The nanobody studied here covered a surface near the C-terminus of a response regulatory domain-containing protein from Desulfobacteraceae, where a helix and a neighbouring strand offered hydrophobic side chains bordered by polar and charged ones. Structures and outcomes alike were computed rather than measured, each effect being inferred by comparing scores of predicted interfaces.

The target sequence was: MCRSFLVVDDSKSMRSAIKRTILRAGFDDLKIFEAKDGKEALCLIESTPIDLIITDYNMPEMDGFEFITILKGKRDYKDIPVLLMTGEINEDKLEKFKNIGVNVHIKKDIKPEEIKPILSFTLNKFE

The starting nanobody, numbered sequentially rather than by an antibody scheme, was: QVQLQESGGGLVQAGGSLRLSCAASGNTLGIYIYGWYRQAPGKEREFVAAINSRGRTLYADSVKGRFTISRDNAKNTVYLQMNSLKPEDTAVYYCASLDNGYWGQGTQVTVSS

In silico complex, binder last:
Amino acid sequence: MCRSFLVVDDSKSMRSAIKRTILRAGFDDLKIFEAKDGKEALCLIESTPIDLIITDYNMPEMDGFEFITILKGKRDYKDIPVLLMTGEINEDKLEKFKNIGVNVHIKKDIKPEEIKPILSFTLNKFE
Amino acid sequence: QVQLQESGGGLVQAGGSLRLSCAASGNTLGIYIYGWYRQAPGKEREFVAAINSRGRTLYADSVKGRFTISRDNAKNTVYLQMNSLKPEDTAVYYCASLDNGYWGQGTQVTVSS
Repeated sequence: MCRSFLVVDDSKSMRSAIKRTILRAGFDDLKIFEAKDGKEALCLIESTPIDLIITDYNMPEMDGFEFITILKGKRDYKDIPVLLMTGEINEDKLEKFKNIGVNVHIKKDIKPEEIKPILSFTLNKFE
Repeated sequence: QVQLQESGGGLVQAGGSLRLSCAASGNTLGIYIYGWYRQAPGKEREFVAAINSRGRTLYADSVKGRFTISRDNAKNTVYLQMNSLKPEDTAVYYCASLDNGYWGQGTQVTVSS
């Protein structure tokens, strides 16, 4: 019943905004963890069970594509659902992520009523 | 880019039925989640129903048992069958591609008592 989400973005203000949006969508018993880049995210995932990842593409140190590519190569974590968070629609970028199994993206200004069904389908995919 | 066009709205008496359609055009490959939303005058837009690429559905509590969402992937079209309509269902209904953030222009549904 308790769910753990990980938000990965180099902007603290953006992480705060998406956390508020997720909380306003009305999921009970939710913990939201944060990481500022892919390296920090990988370290956190090793010590903390994560049910869903929301990640930006453009991050210092380790960007979102490199992060998810590494994650998908690890047996224990390859099936964690991933949502791409982007500030713009870029077909080439989306295709790169699609090729490594990330098929769903959200805009950074998404509203609570819009993100709720996306998160609901993603969390209930195998339940 | 994707364009969404709703149709099938209109005036109907309470207890009646309507079927809304939403045709998607443009680069529709990879659309995984369609949704229907509605907005009554002076109210915020609210969730009605959603369907994913595998046919799983979600409904708002206010429409469960009365509305059915479906999709025809070959036609790139999503439908909303609305039965047992009530005056409180009166709203502009919007189709959306939720995982891509595209929205239609809306279609008016008016349910008279």

At the start, binder I33, F47, A50, L58 and L98 lay against the helix bearing target P117, I118 and F121. Framework residues Y37, R45 and W103 met target E113 and E114, while CDR3 reached target H105 on the strand. Each design below was made from, and compared with, the best one so far, called the baseline.

The design L29Y+R56N ranked better than the start. In CDR1, L29 had made no steady contact, whereas tyrosine reached target E91 and hydrogen-bonded to E95. In CDR2, asparagine gave up the arginine's hydrogen bond to the backbone of target N124, but kept the contact with F121 and added F126. Either replacement could have supplied the gain, and both entered the baseline.

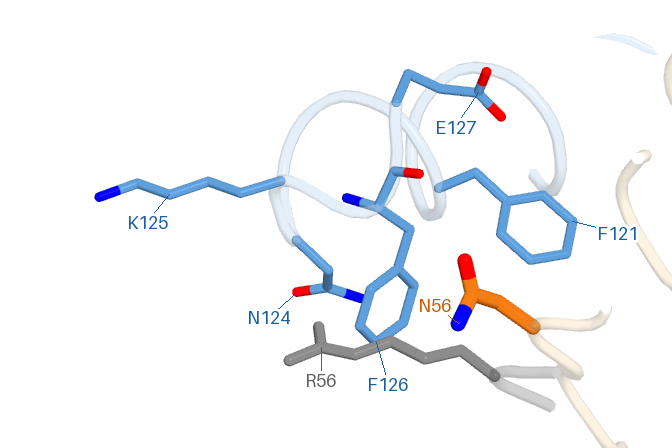
R56N near target F121, N124 and F126, with the old side chain gray, the new one orange and target residues blue. Throughout, dashed lines are the polar contacts of just the one model drawn; some don't hold up in repeat predictions, and the text doesn't count them.

With D99S in CDR3, the design was superior by the score. Aspartate had rested against target H105; serine lay against V104, and its backbone hydrogen-bonded to that of H105. A small, uncharged residue probably let the loop settle against the strand. Binder Y29 and Y32 also gained contact with target K98, and Y32 a hydrogen bond to N103, although binder N100 lost its bond to H105. D99S was carried forward.

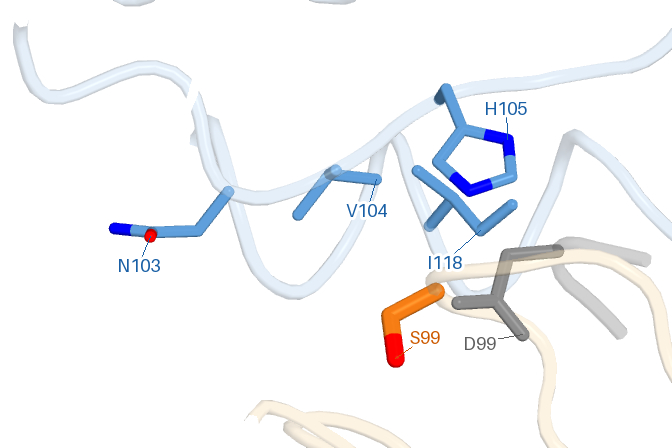
D99S beside target N103, V104 and H105.

T57D gave a poorer predicted binder. This CDR2 threonine had only grazed target F121, F126 and E127, and aspartate grazed F121 alone. A carboxylate may have been unwelcome near an aromatic and acidic patch, but the clearer losses lay elsewhere, including the contact of binder S99 with target V104.

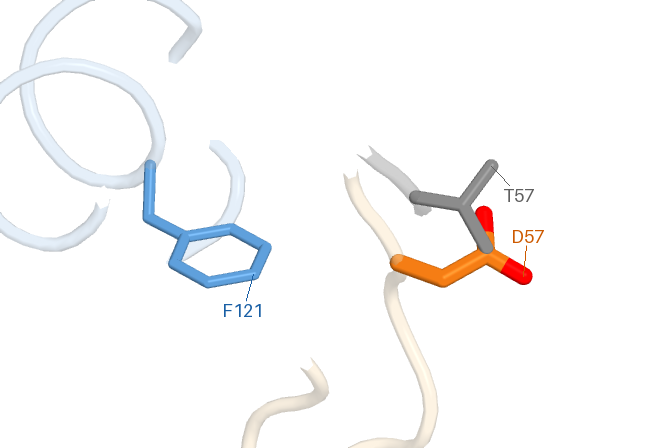
T57D with target F121.

Y32I left the ranking essentially unchanged, and the baseline stood. The CDR1 tyrosine had touched target K98 and N103 and hydrogen-bonded to the latter, while isoleucine kept only the packing against N103. Neither the ring nor its hydroxyl therefore seemed indispensable.

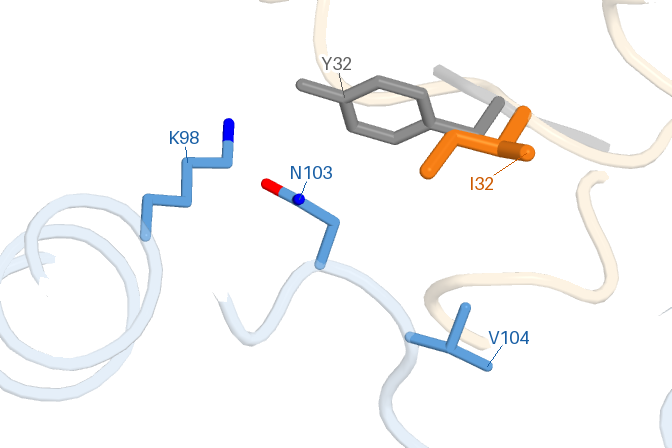
Y32I near target K98, N103 and V104.

The pair Y32F+N100G ranked worse. Phenylalanine retained the same contact with target N103 as isoleucine had, and position 100 in CDR3 remained marginal to the interface. However, binder S99 lost its packing on target V104 and its backbone pairing with H105. Glycine may have loosened the loop, though the two replacements were not separated.

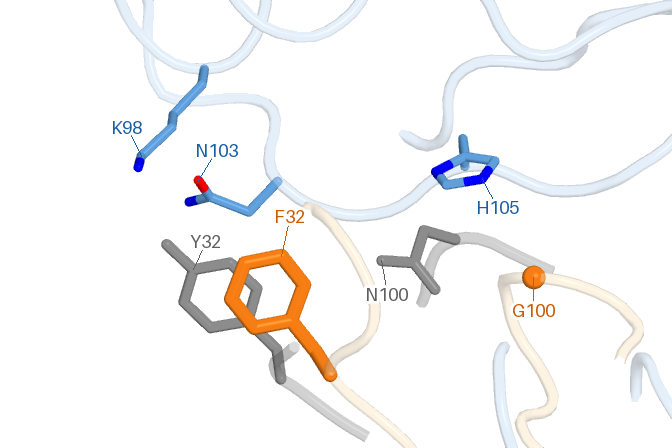
Y32F+N100G with target K98, N103 and H105.

L58K+Y102N was far inferior by the score. In CDR2, leucine had spanned target P117, S120, F121 and F126; lysine kept only S120 and F121, and brought a charge to a largely nonpolar patch. In CDR3, asparagine lost the tyrosine's faint contacts with target I89 and E91. Both changes could have contributed.

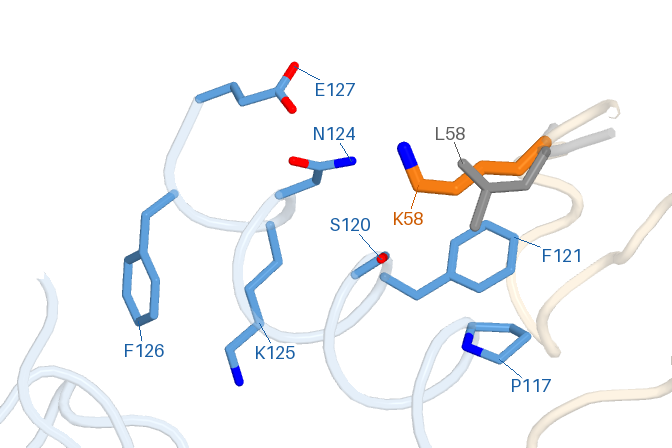
L58K among target P117, S120, F121 and F126.

N52M+L58F ranked far worse. Both original CDR2 residues had touched target F121, and the variant could not be placed on the target with confidence. Larger side chains may have crowded that ring, but there were no reliable new contacts by which to judge.

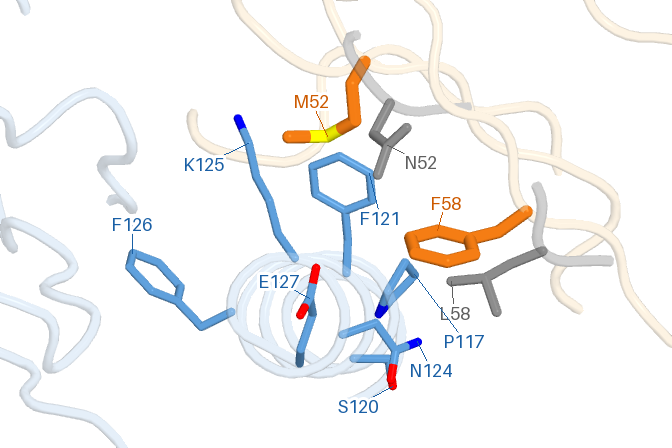
N52M+L58F around target P117, S120, F121 and F126.

On its own, I33W produced a much poorer predicted binder. The CDR1 isoleucine had fitted against target I118 and F121, and with tryptophan no dependable binding arrangement emerged. The indole was probably too large for this central position.

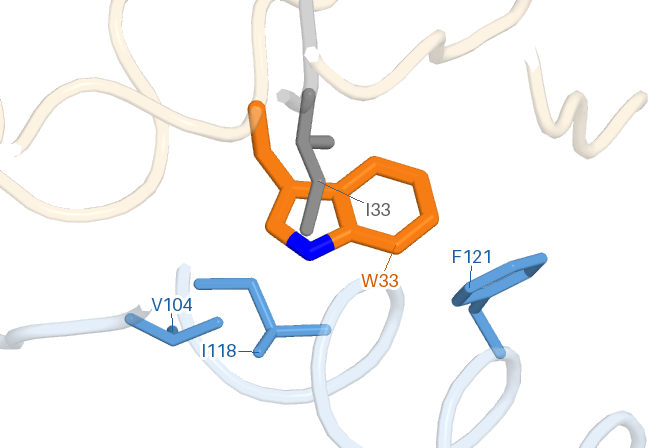
I33W with target V104, I118 and F121.

The Y32W design was inferior by the score. Tryptophan exchanged the tyrosine's contacts with target K98 and N103 for packing on V104 and I118 and a hydrogen bond to the backbone of H105. Meanwhile, binder N27 and Y29 lost their contacts with target E91 and K98, respectively, suggesting that the bulkier ring was accommodated at its neighbours' expense.

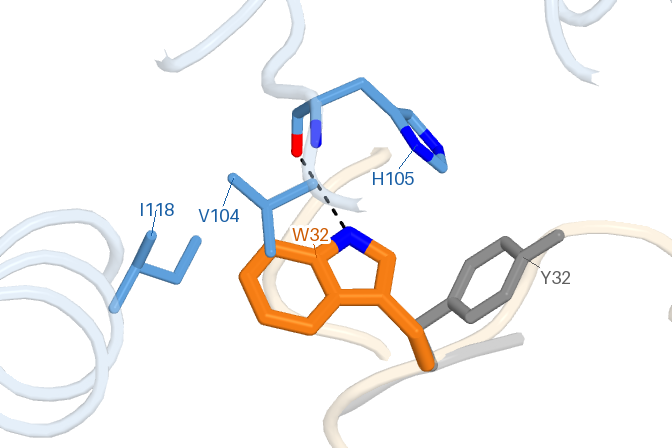
Y32W near target V104, H105 and I118, with the old binder superposed on the new pose.

For Y32R+A50Q, the ranking fell steeply. Y32 had faced target K98 and N103, and A50 in CDR2 had sat against F121; the variant's placement was too uncertain to yield contacts. Arginine might have been repelled by the target lysine, or glutamine might have lacked room where a methyl group had sufficed.

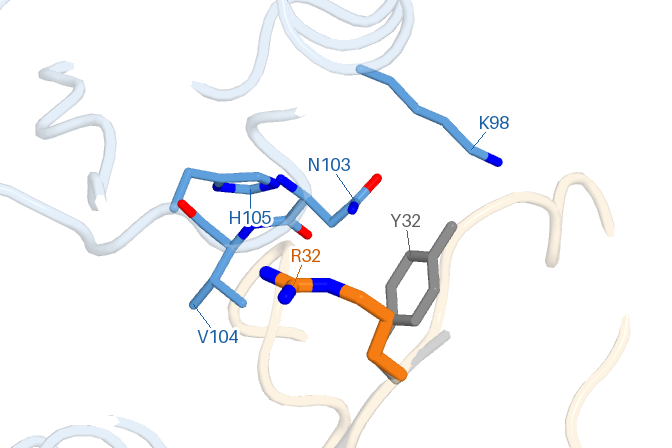
Y32R near target K98, N103 and H105, with the variant superposed on the earlier design's pose.

Y102H ranked worse. The tyrosine had merely brushed target I89 and E91, and histidine made no steady contact. The binder shifted, with Y29 moving from target K98 to E91 and L94, and Y32 also leaving K98. The slight direct contacts of position 102 did not explain the result.

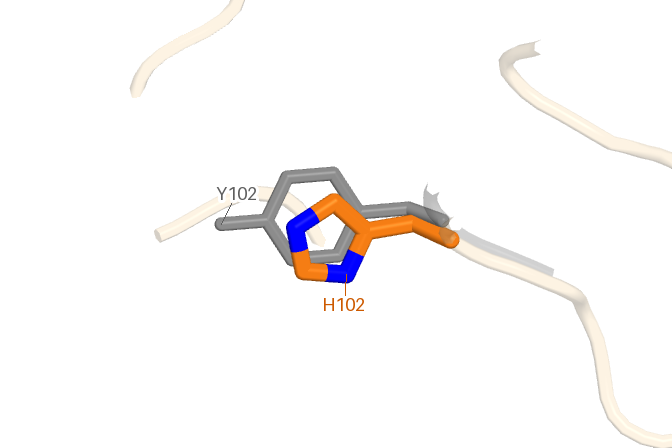
Y102H, with the old binder superposed on the new pose and no target residue near enough to draw.

A50M+N56T was a far poorer predicted binder. Alanine had touched target F121, and asparagine both F121 and F126, but the new complex could not be modelled confidently. As with A50Q, a longer residue at position 50 accompanied a large drop, which suggested tight space, although neither replacement was tested alone.

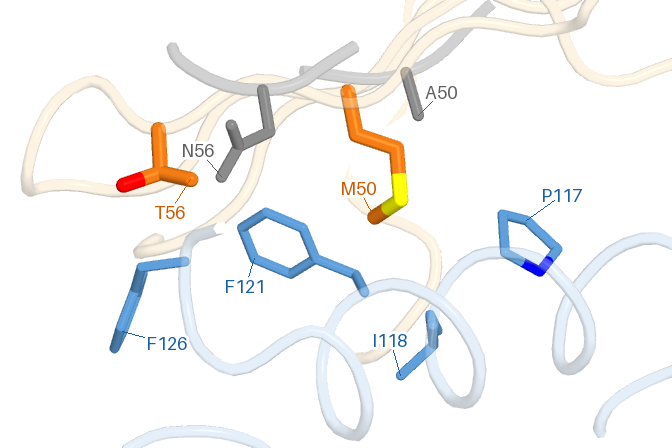
A50M+N56T with target P117, I118, F121 and F126.

L58T+G101R scored far below the baseline. The shorter threonine kept target P117 and F121 but lost S120 and F126. In CDR3, where glycine had hardly reached target K107, arginine lay against K107 and formed salt bridges with D109 and E114. These attractive pairings did not rescue a design in which binder Y32 and S99 also lost contacts, and the cost could not be assigned to either replacement.

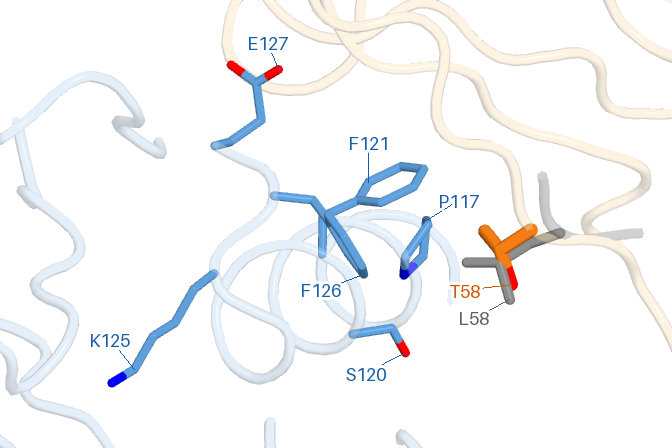
L58T near target P117, S120, F121 and F126.

With Y29W, the design ranked worse. Tyrosine had lain against target K98, whereas tryptophan settled on L94, and binder S99 lost contact with target V104. Pairing a larger ring with a hydrophobic partner thus brought no benefit, perhaps because it disturbed the fit along the strand.

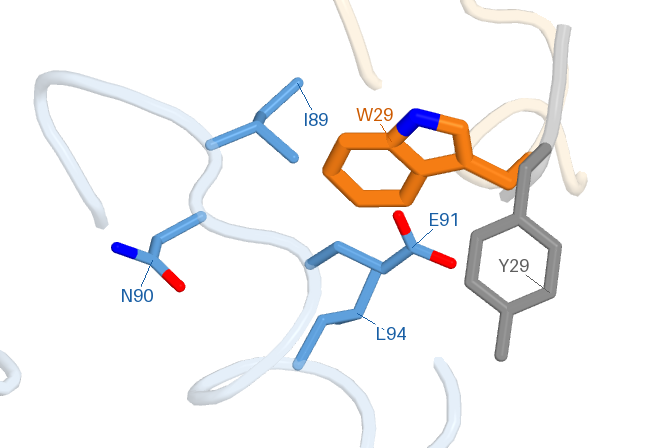
Y29W near target I89, E91 and L94, with the old binder superposed on the new pose.

N27A in CDR1 yielded a better predicted binder. Asparagine had hydrogen-bonded to target E91, and alanine made no steady contact. The binder shifted: Y29 left target K98 for I89 and E91, and Y32 gave up its bond to target N103 and came against H105. Removing the hydrogen bond may have freed the loop to sit more favourably. N27A joined the baseline.

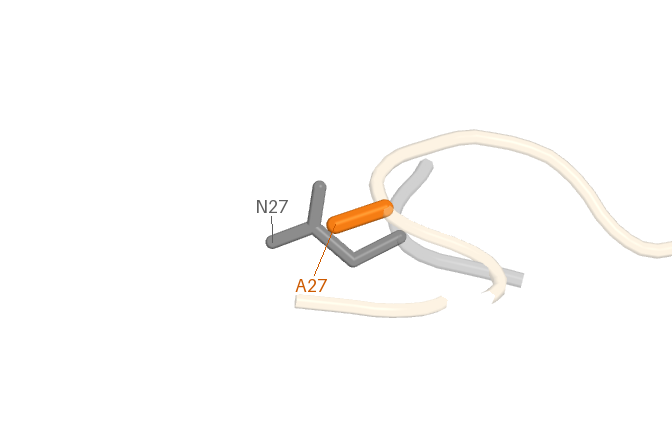
N27A, with the old binder superposed on the new pose and no target residue near enough to draw.

A27N+N100I proved inferior by the score. The restored asparagine bonded to target E91 again, and isoleucine reached L94, where N100 had only skimmed I89 and K107. Binder Y29 returned to target K98, and Y32 left H105. This reversal fitted the idea that N27 favoured the earlier arrangement, but left the separate effect of N100I unknown.

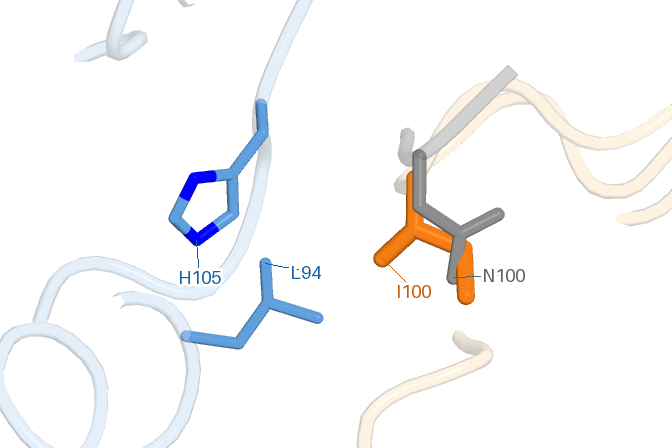
N100I near target L94 and H105, with the old binder superposed on the new pose.

I33L ranked far worse. Leucine touched the same target residues as isoleucine, I118 and F121, so the direct contacts did not explain the drop. Elsewhere, binder Y29 lost target I89, R45 its salt bridge with target E113, and N52 its hydrogen bond to target E127. The β-branched shape of isoleucine may have set the seating of the whole interface.

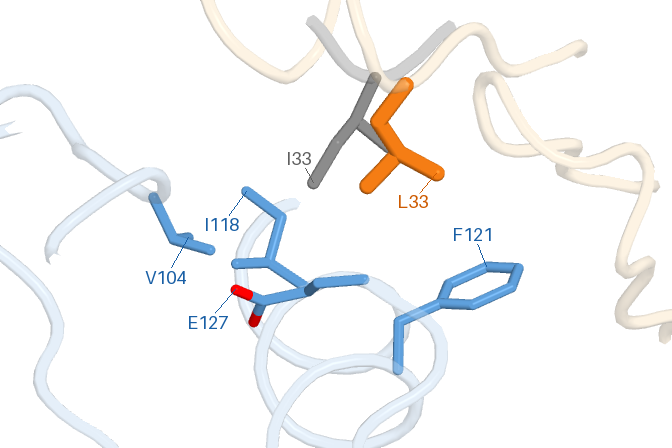
I33L with target V104, I118 and F121.

The best design overall carried N27A+L29Y+R56N+D99S, had a confidently predicted interface, and ranked far better than the start.

Its sequence was: QVQLQESGGGLVQAGGSLRLSCAASGATYGIYIYGWYRQAPGKEREFVAAINSRGNTLYADSVKGRFTISRDNAKNTVYLQMNSLKPEDTAVYYCASLSNGYWGQGTQVTVSS

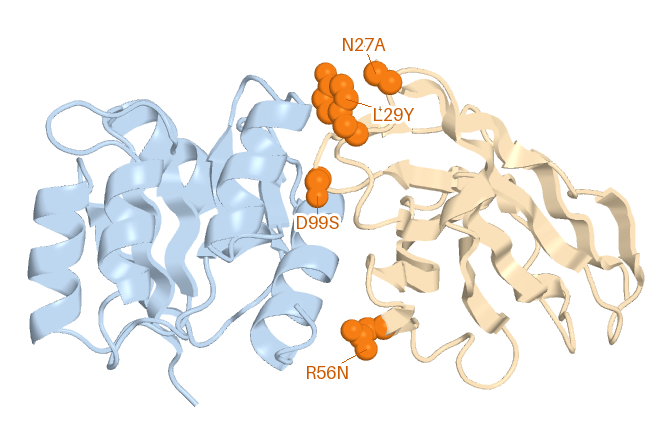
The final complex, with the target pale blue, the binder pale orange and side chains differing from the start shown as orange spheres.

Taken together, the predictions favoured close, moderately sized hydrophobic cover over target P117, I118 and F121. Isoleucine at binder position 33 was preferred to both leucine and tryptophan, and was supported by F47, A50, L58 and L98. Every design that enlarged A50 or replaced L58 fared far worse, though each carried a second replacement. Binder N52 and N56 supplied compact polar side chains beside target F121, F126 and E127, while framework Y37, R45 and W103 offered hydrogen bonds and a positive charge to target E113 and E114.

Along the strand, the predictions favoured serine over aspartate at binder position 99, which finally hydrogen-bonded to the backbones of target H105 and K107. In CDR1 they favoured tyrosine at 29, against target I89, N90 and E91, and alanine at 27; position 32 tolerated tyrosine or isoleucine where the two were compared. They argued against tryptophan at binder positions 29, 32 and 33, aspartate at 57 and histidine at 102, and against assuming that an extra hydrogen bond or salt bridge would improve the fit.